The target was a GrpB family protein.

Target sequence: MKQRITIEEYNIKWESEFNKLQTLINDVMEDSILSIEHVGSTSIKGLAAKPVLDIDIVIEDYGFFPKVVTKLGAIGYYHQAEWSYKGREAFGRKDAFVPWDGESTDWMEHHLYVCDKESEELRRHIAFRDYLREYEDVAVEYGHLKEELARETKSRTSYSEGKTAFITNILEKIN

Starting minibinder: MESERELRELFERRRDELPGEPFEEQFAHFSAILEKNSEKFEGLSAEEKFDLILEEMLDRFYPY

Structure prediction before any mutation:
């Protein structure tokens, strides 16, 4: 349990895995969404990360939310109110074969969120991603911190706590 | 009921490990996750449940 934290070197396959999900979800959502964004550490080339994609679906406003919930439900995602708050709605998967594509595809692990375009959480996700994409030395520093924390800590909670100061510092610089 | 009291006591002891949200909001999320996923946590101690749920909370609420 305490040794389950896996920080991997950046893997170019993460981009292709995201692109496959983006294509499938875009086809289902059609014009009910504005965009699908790759966020989090796996969206930053050269950054060591846990191999879990973070995906933000952007909607115009909450008037579109019921339709998006229905369409995501049709491909096997379900809304998780307990993991959600205003401006960032979390969706779960029953198993690794979601989203259903008729092919029994075993998808890479991912977190799916729906955010309205005015969401402060969305703004922070994008700003953090874009900052680290621009400042490679900061991204390398973050990767080293994560690798060190994964090696030194006895639990995933200690790992996540150790990252918080770095993340907060970056977000304050962008604000 | 005793399980909830034990979990709340764990949260109070370990609140410095949580993200910077208000305690009651975080505890409400934790409790809802535990309740909706109770089958997944069968046979685990309160401490084990706390660790697994907190790990998921930190991972999901902070996609950075």
């Amino acid at each position: 349990m305490k040794q389950r934290i896996t920080i991997e070197e950046y893997n170019i396959k993460w981009e292709s895995e995201f692109n496959k999900l983006q294509t499938l979800i875009n086809d289902v959502m059609e014009d009910s969404i504005l965009s699908i964004e790759h966020v989090g550490s796996t969206s930053i080339k050269g950054l060591a990360a846990k191999p879990v994609l973070d995906i933000d679906i952007v909607i115009e406003d909450y008037g579109f939310f019921p339709k998006v919930v229905t369409k995501l439900g049709a491909i096997g995602y379900y809304h998780q109110a307990e993991w959600s708050y205003k401006g960032r709605e979390a969706f779960g998967r029953k198993d690794a074969f979601v989203p259903w594509d008729g092919e029994s595809t075993d998808w890479m692990e991912h977190h799916l969120y729906v955010c309205d375009k005015e969401s402060e959480e969305l703004r922070r996700h994008i700003a953090f991603r874009d900052y680290l994409r621009e400042y490679e030395d900061v991204a390398v520093e973050y990767g080293h911190l994560k690798e060190e924390l994964a090696r030194e800590t006895k639990s995933r909670t200690s790992y996540s706590e150790g990252k918080t100061a770095f993340i907060t510092n970056i977000l304050e610089k962008i604000n | 009921m005793e399980s909830e009291r034990e979990l709340r006591e764990l949260f109070e002891r370990r609140r410095d490990e949580l993200p910077g949200e208000p305690f009651e909001e975080q505890f409400a999320h934790f409790s809802a996750i535990l309740e909706k996923n109770s089958e997944k946590f069968e046979g685990l101690s309160a401490e084990e449940k706390f660790d697994l749920i907190l790990e998921e909370m930190l991972d999901r609420f902070y996609p950075y």

Nothing was measured in a laboratory: the structures and the effect of every substitution were computed predictions.

## Step 1: N37H/M57L/L58F

The predicted effect of N37H/M57L/L58F was neutral, so the starting design remained the reference, the best design so far. In the binder's loop, His37 made a hydrogen bond to target Glu82, which Asn37 had only grazed. In helix 3, Leu57 lay against target Trp83 and Phe58 against target Ser160, as their predecessors had. Exchanging hydrophobic side chains may have preserved the fit, although opposing effects could also have cancelled.

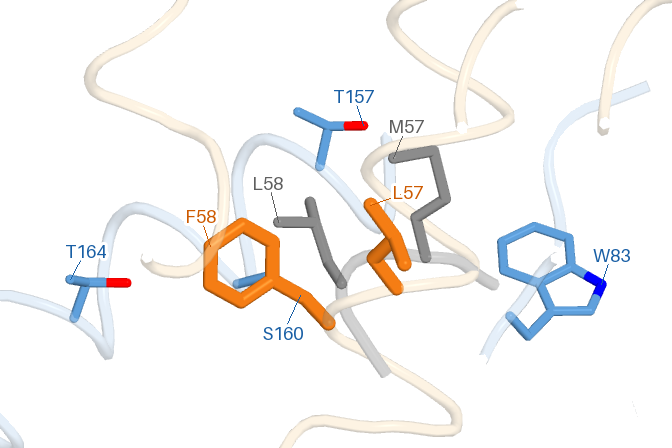
L58F and M57L near target Trp83, Thr157 and Ser160, with old side chains in gray, new ones in orange and target residues in blue. Only one of the repeated predictions is pictured each time, with dashes for its possible hydrogen bonds; a bond that most other predictions lack is treated as absent in the text.

## Step 2: E48V

E48V had a neutral predicted effect and was not kept. Neither glutamate nor valine at this helix 3 position made lasting contact with the target, which probably explains why removing the charge mattered little.

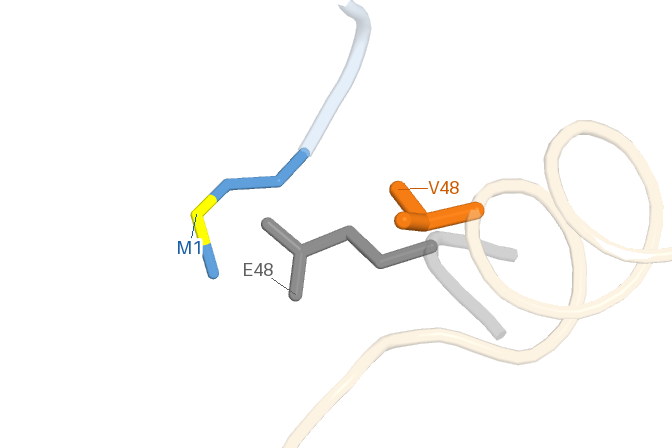
E48V, shown with target Met1.

## Step 3: Y64E

Y64E, at the binder's C-terminus, was predicted to be neutral and left the reference unchanged. Glu64 retained the backbone hydrogen bonds to target Ser41 and Tyr142 and the packing against Phe128 and Ile167. It gave up contact with target His125 and Leu171, but formed a salt bridge to Arg124, while binder Pro63 gained a backbone hydrogen bond to target Ser41. These polar gains may have offset the loss of the ring.

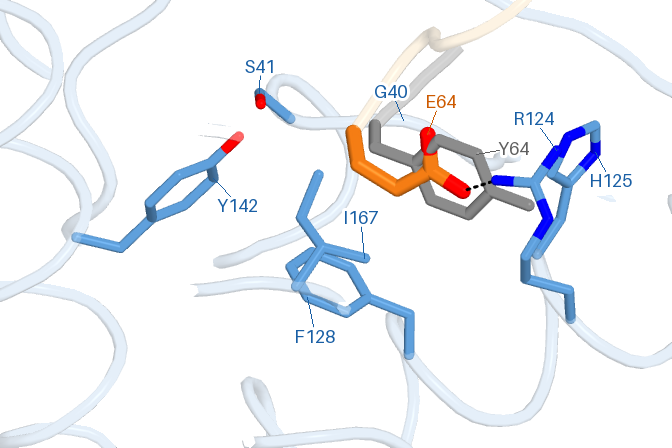
Y64E among target Ser41, Arg124, His125, Phe128, Tyr142 and Ile167.

## Step 4: E55D/M57K/D59Q

E55D/M57K/D59Q, all in helix 3, had a strongly positive predicted effect and became the reference. The shorter Asp55 kept the salt bridge to target Arg156, and Lys57 still rested on target Trp83, an aromatic surface that can suit lysine's long chain. Gln59 exchanged a salt bridge to target Lys50 for hydrogen bonding and packing with His111.

The binder also shifted: its Pro19 reached target Thr157, and its Gly20 backbone bonded to target Glu161. Binder Leu58 left target Ser160, and binder Arg60 lost target His111 and Tyr113. The new seating may explain the gain, but this step could not assign it to any single substitution.

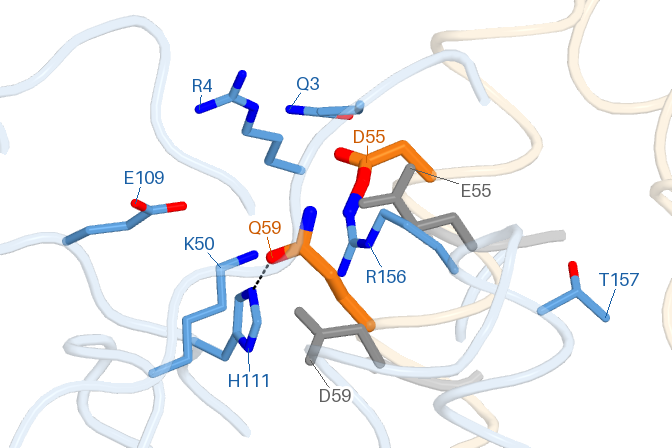
D59Q and E55D near target Lys50, His111 and Arg156.

## Step 5: I33V

For I33V in helix 2, the predicted effect was positive, and the substitution was carried forward. Valine touched target Glu82 and Trp83 just as isoleucine had, and may have fitted them more comfortably with one carbon fewer. A close approach between like charges, binder Arg14 and target Lys2, also disappeared.

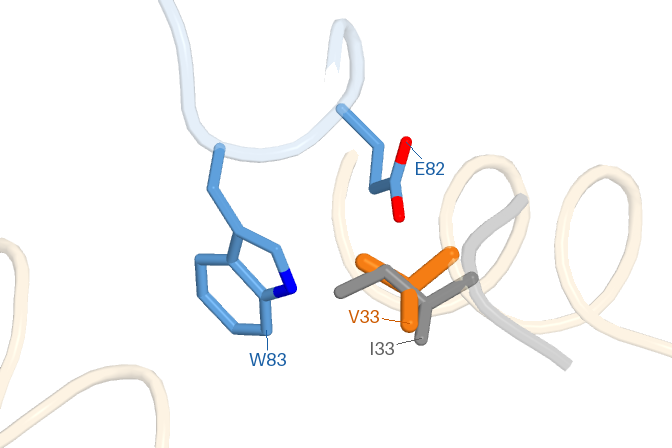
I33V beside target Glu82 and Trp83.

## Step 6: V33A

V33A gave a strongly negative predicted effect, so Val33 stayed. The binder could no longer be placed reliably on the target. Alanine was probably too small to supply the packing against target Glu82 and Trp83 that both branched side chains had provided.

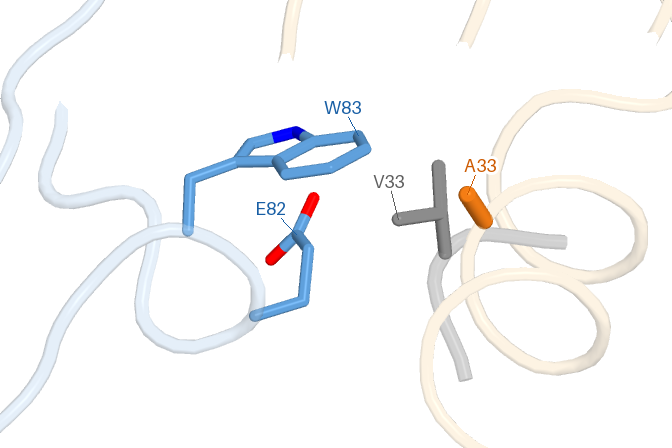
V33A beside target Glu82 and Trp83.

## Step 7: L58N

The predicted effect of L58N in helix 3 was strongly negative, and it was dropped. In the reference, Leu58 lay against target Arg156 and Thr157, whereas the variant had no dependable binding geometry. A short, polar amide was presumably a poor replacement against the nonpolar portions of those residues.

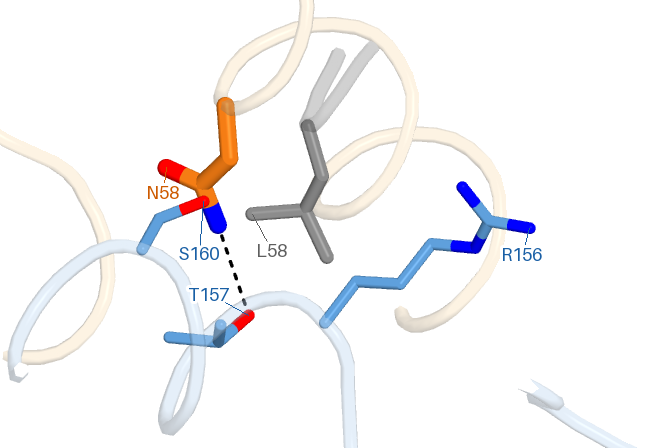
L58N near target Arg156, Thr157 and Ser160.

## Step 8: H29R

H29R in helix 2 was strongly negative in the prediction and was not adopted. His29 had hydrogen-bonded to the backbone of target Glu82 while touching Trp83. With arginine, the binder's placement became uncertain. A compact ring may have served both contacts in a way that a long, flexible, charged chain could not.

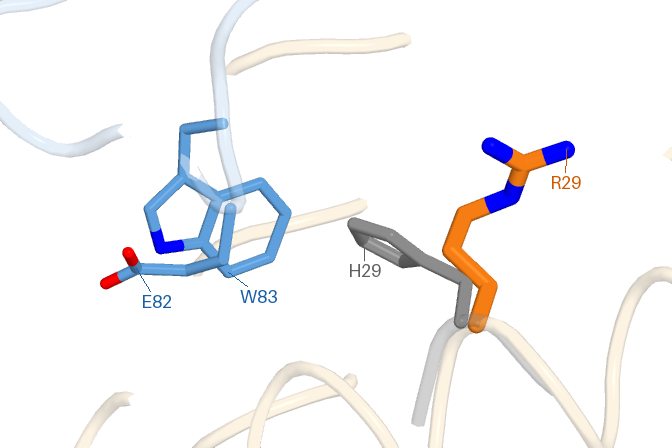
H29R near target Glu82 and Trp83, with the variant laid onto the earlier design's pose.

## Step 9: Q59G

Q59G had a large negative predicted effect, and the reference stood. Glycine removed the side chain that had bonded to and leaned on target His111, and no trustworthy arrangement of the complex emerged. Its flexibility may also have destabilized the end of helix 3.

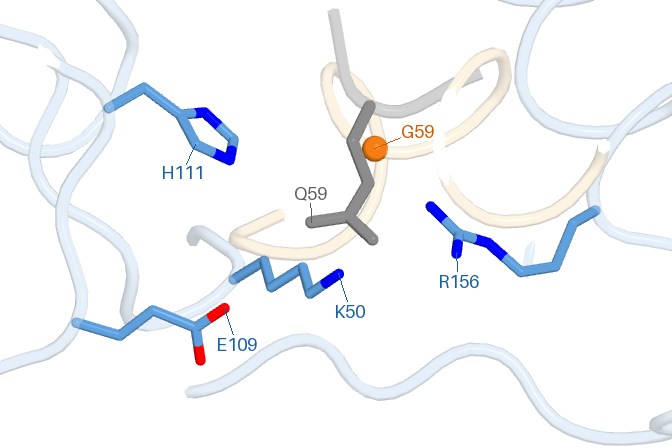
Q59G near target Lys50, His111 and Arg156, with the variant superimposed on the earlier design's pose.

## Step 10: L58D

With L58D, the predicted effect was strongly negative, and leucine was retained. Asp58 formed a hydrogen bond to target Ser160 in place of the packing against Arg156 and Thr157. Binder Pro19 and Gly20 lost their hold on target Thr157 and Glu161, and binder Phe61 left target Tyr85. As with asparagine, the result suggested a need for hydrophobic bulk here.

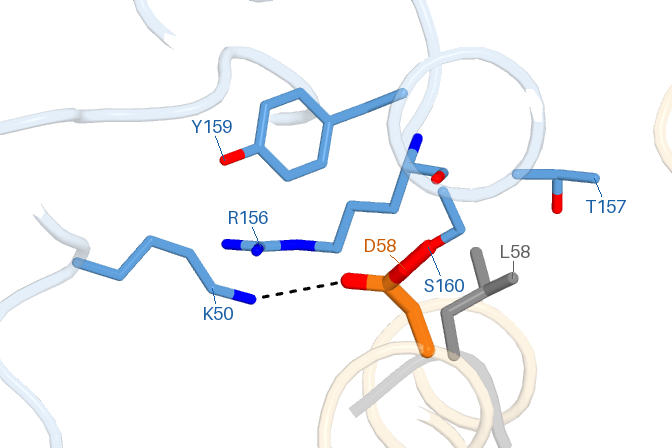
L58D near target Arg156, Thr157 and Ser160.

## Step 11: Q59D

Q59D, a return to the starting residue, had a positive predicted effect and entered the reference. Asp59 lost the hydrogen bond to target His111 but stayed against its ring, and formed salt bridges to target Lys50 and Arg156. A carboxylate appeared to suit this basic patch better than a neutral amide. That suggested the gain in step 4 had come from E55D, M57K or both.

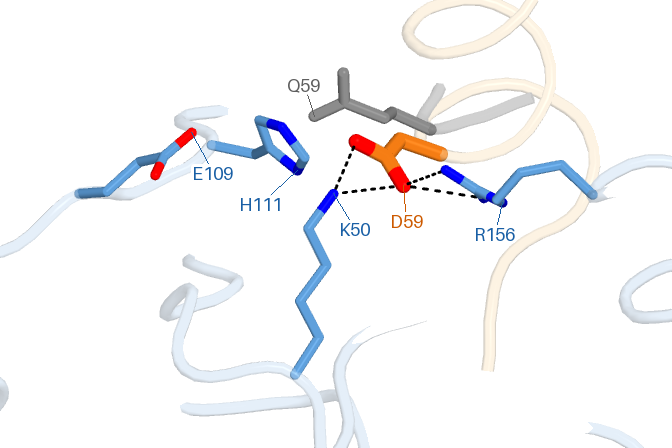
Q59D among target Lys50, His111 and Arg156.

## Step 12: S31K/A32M/S38R

The predicted effect of S31K/A32M/S38R was positive, and all three were carried forward. In helix 2, Met32 reached target Glu82, where alanine had made no stable contact. Binder positions 31, in the same helix, and 38, in the following loop, stayed out of the interface. Elsewhere, binder Glu56 gained a hydrogen bond to target Trp83, and binder Arg60 settled against target Tyr113. Methionine's reach was a plausible contributor, but it was never tested alone.

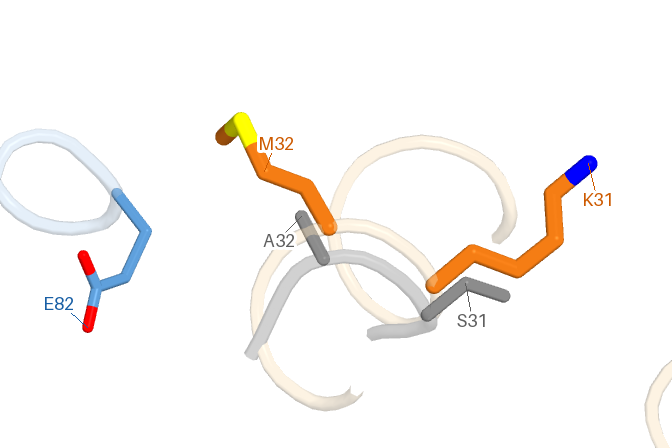
A32M and S31K, shown with target Glu82.

## Step 13: Y64F

Y64F was neutral in its predicted effect, so Tyr64 remained. Phe64 preserved the packing against target His125, Phe128 and Ile167 and the backbone hydrogen bond to Tyr142. It lost the bond to target Ser41 and added contact with Arg124. The tyrosine hydroxyl thus seemed dispensable.

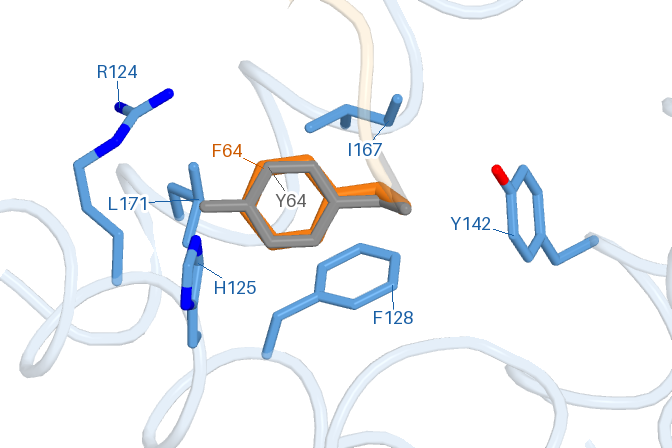
Y64F among target Arg124, His125, Phe128, Tyr142 and Ile167.

## Step 14: L58T

L58T produced a strongly negative predicted effect and was set aside. Thr58 still touched target Arg156 but no longer reached Thr157. Binder Pro19 and Gly20 again let go of the target, and binder Asp55 lost its backbone hydrogen bond to target Arg156. New packing by binder Tyr62 and Pro63 apparently did not compensate. Leucine's larger nonpolar surface may have helped to seat both helix 3 and the Pro19 loop.

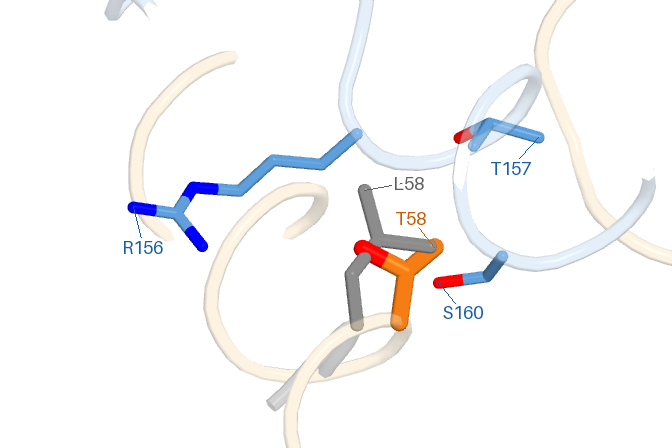
L58T near target Arg156, Thr157 and Ser160.

## Step 15: P63V

For P63V in the binder's tail, the predicted effect was strongly negative, and the reference was kept. Proline had only brushed target Ile167, whereas valine lay against target Asp54, Tyr113 and His125. However, binder Pro19, Arg60 and Phe61 lost their packing with target Thr157, Tyr113 and Trp83, respectively. Proline's restricted backbone may have mattered more than valine's extra local contact.

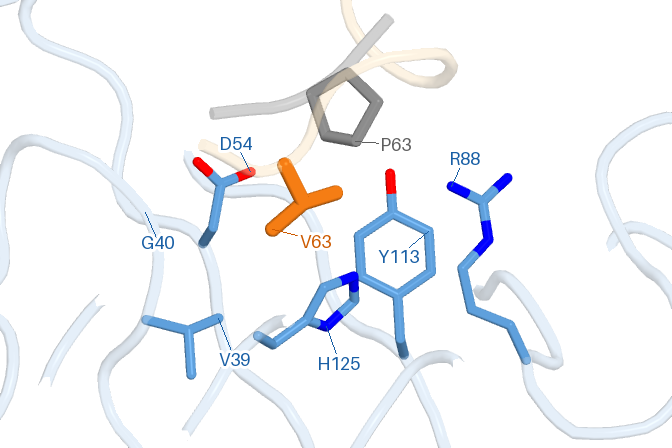
P63V near target Asp54, Tyr113 and His125.

## Step 16: V33Y

V33Y had a strongly negative predicted effect and was discarded. Valine had fitted against target Glu82 and Trp83, but tyrosine left the binder without a well-defined position. The ring was probably too bulky for a site where even isoleucine had fared worse than valine.

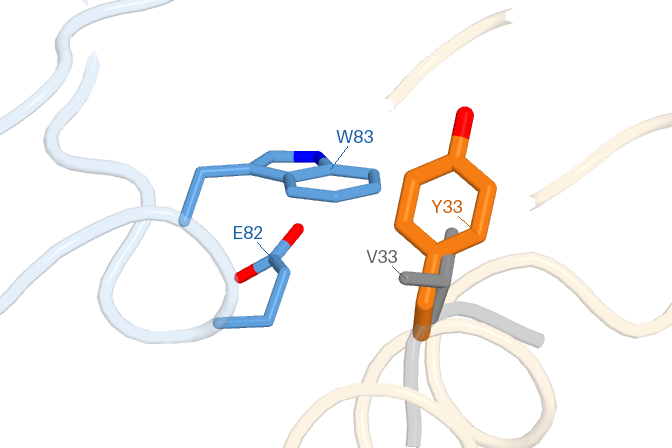
V33Y beside target Glu82 and Trp83.

## The final design

The best design overall was the reference set in step 12. It carried S31K/A32M/I33V/S38R/E55D/M57K, whose combined predicted effect relative to the start was strongly positive, and its interface was modelled with confidence.

Final sequence: MESERELRELFERRRDELPGEPFEEQFAHFKMVLEKNREKFEGLSAEEKFDLILDEKLDRFYPY

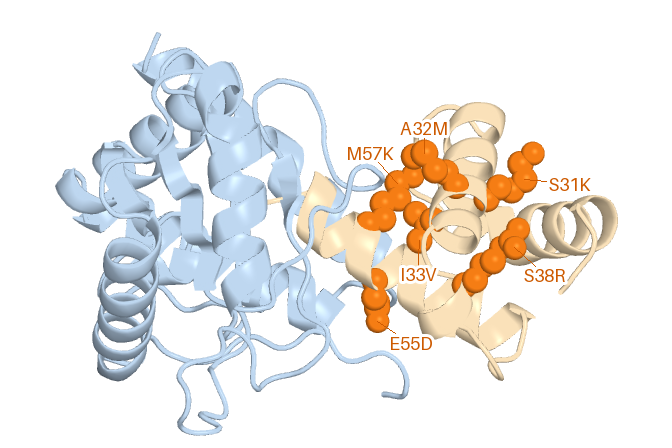
The whole final complex, with the target in pale blue, the binder in pale orange and side chains that differ from the start as orange spheres.

## What the predictions favored

Around target Glu82 and Trp83, the predictions favored a closely fitted helix 2, with histidine rather than arginine at binder position 29 and a small branched hydrophobe at 33. Valine was best there, while alanine and tyrosine were residues to avoid. Binder Glu56, Lys57, Arg60 and Phe61 also gathered around target Trp83, and binder Met32 lay against target Glu82.

At target Lys50, Arg156 and Thr157, they favored acidic residues at binder positions 55 and 59, with a sizeable hydrophobe at 58. Leucine served there, and phenylalanine was tolerated in a combined substitution before the binder shifted, but the short polar residues asparagine, aspartate and threonine were all costly. The benefit of binder Asp59 was shown in isolation, whereas Met32, Asp55 and Lys57 were supported only within groups.

In the binder's tail, the predictions favored keeping Pro63 despite its slight contact. Position 64 accepted tyrosine, phenylalanine or glutamate, each of which kept a backbone hydrogen bond to target Tyr142 and lay against target Phe128 and Ile167.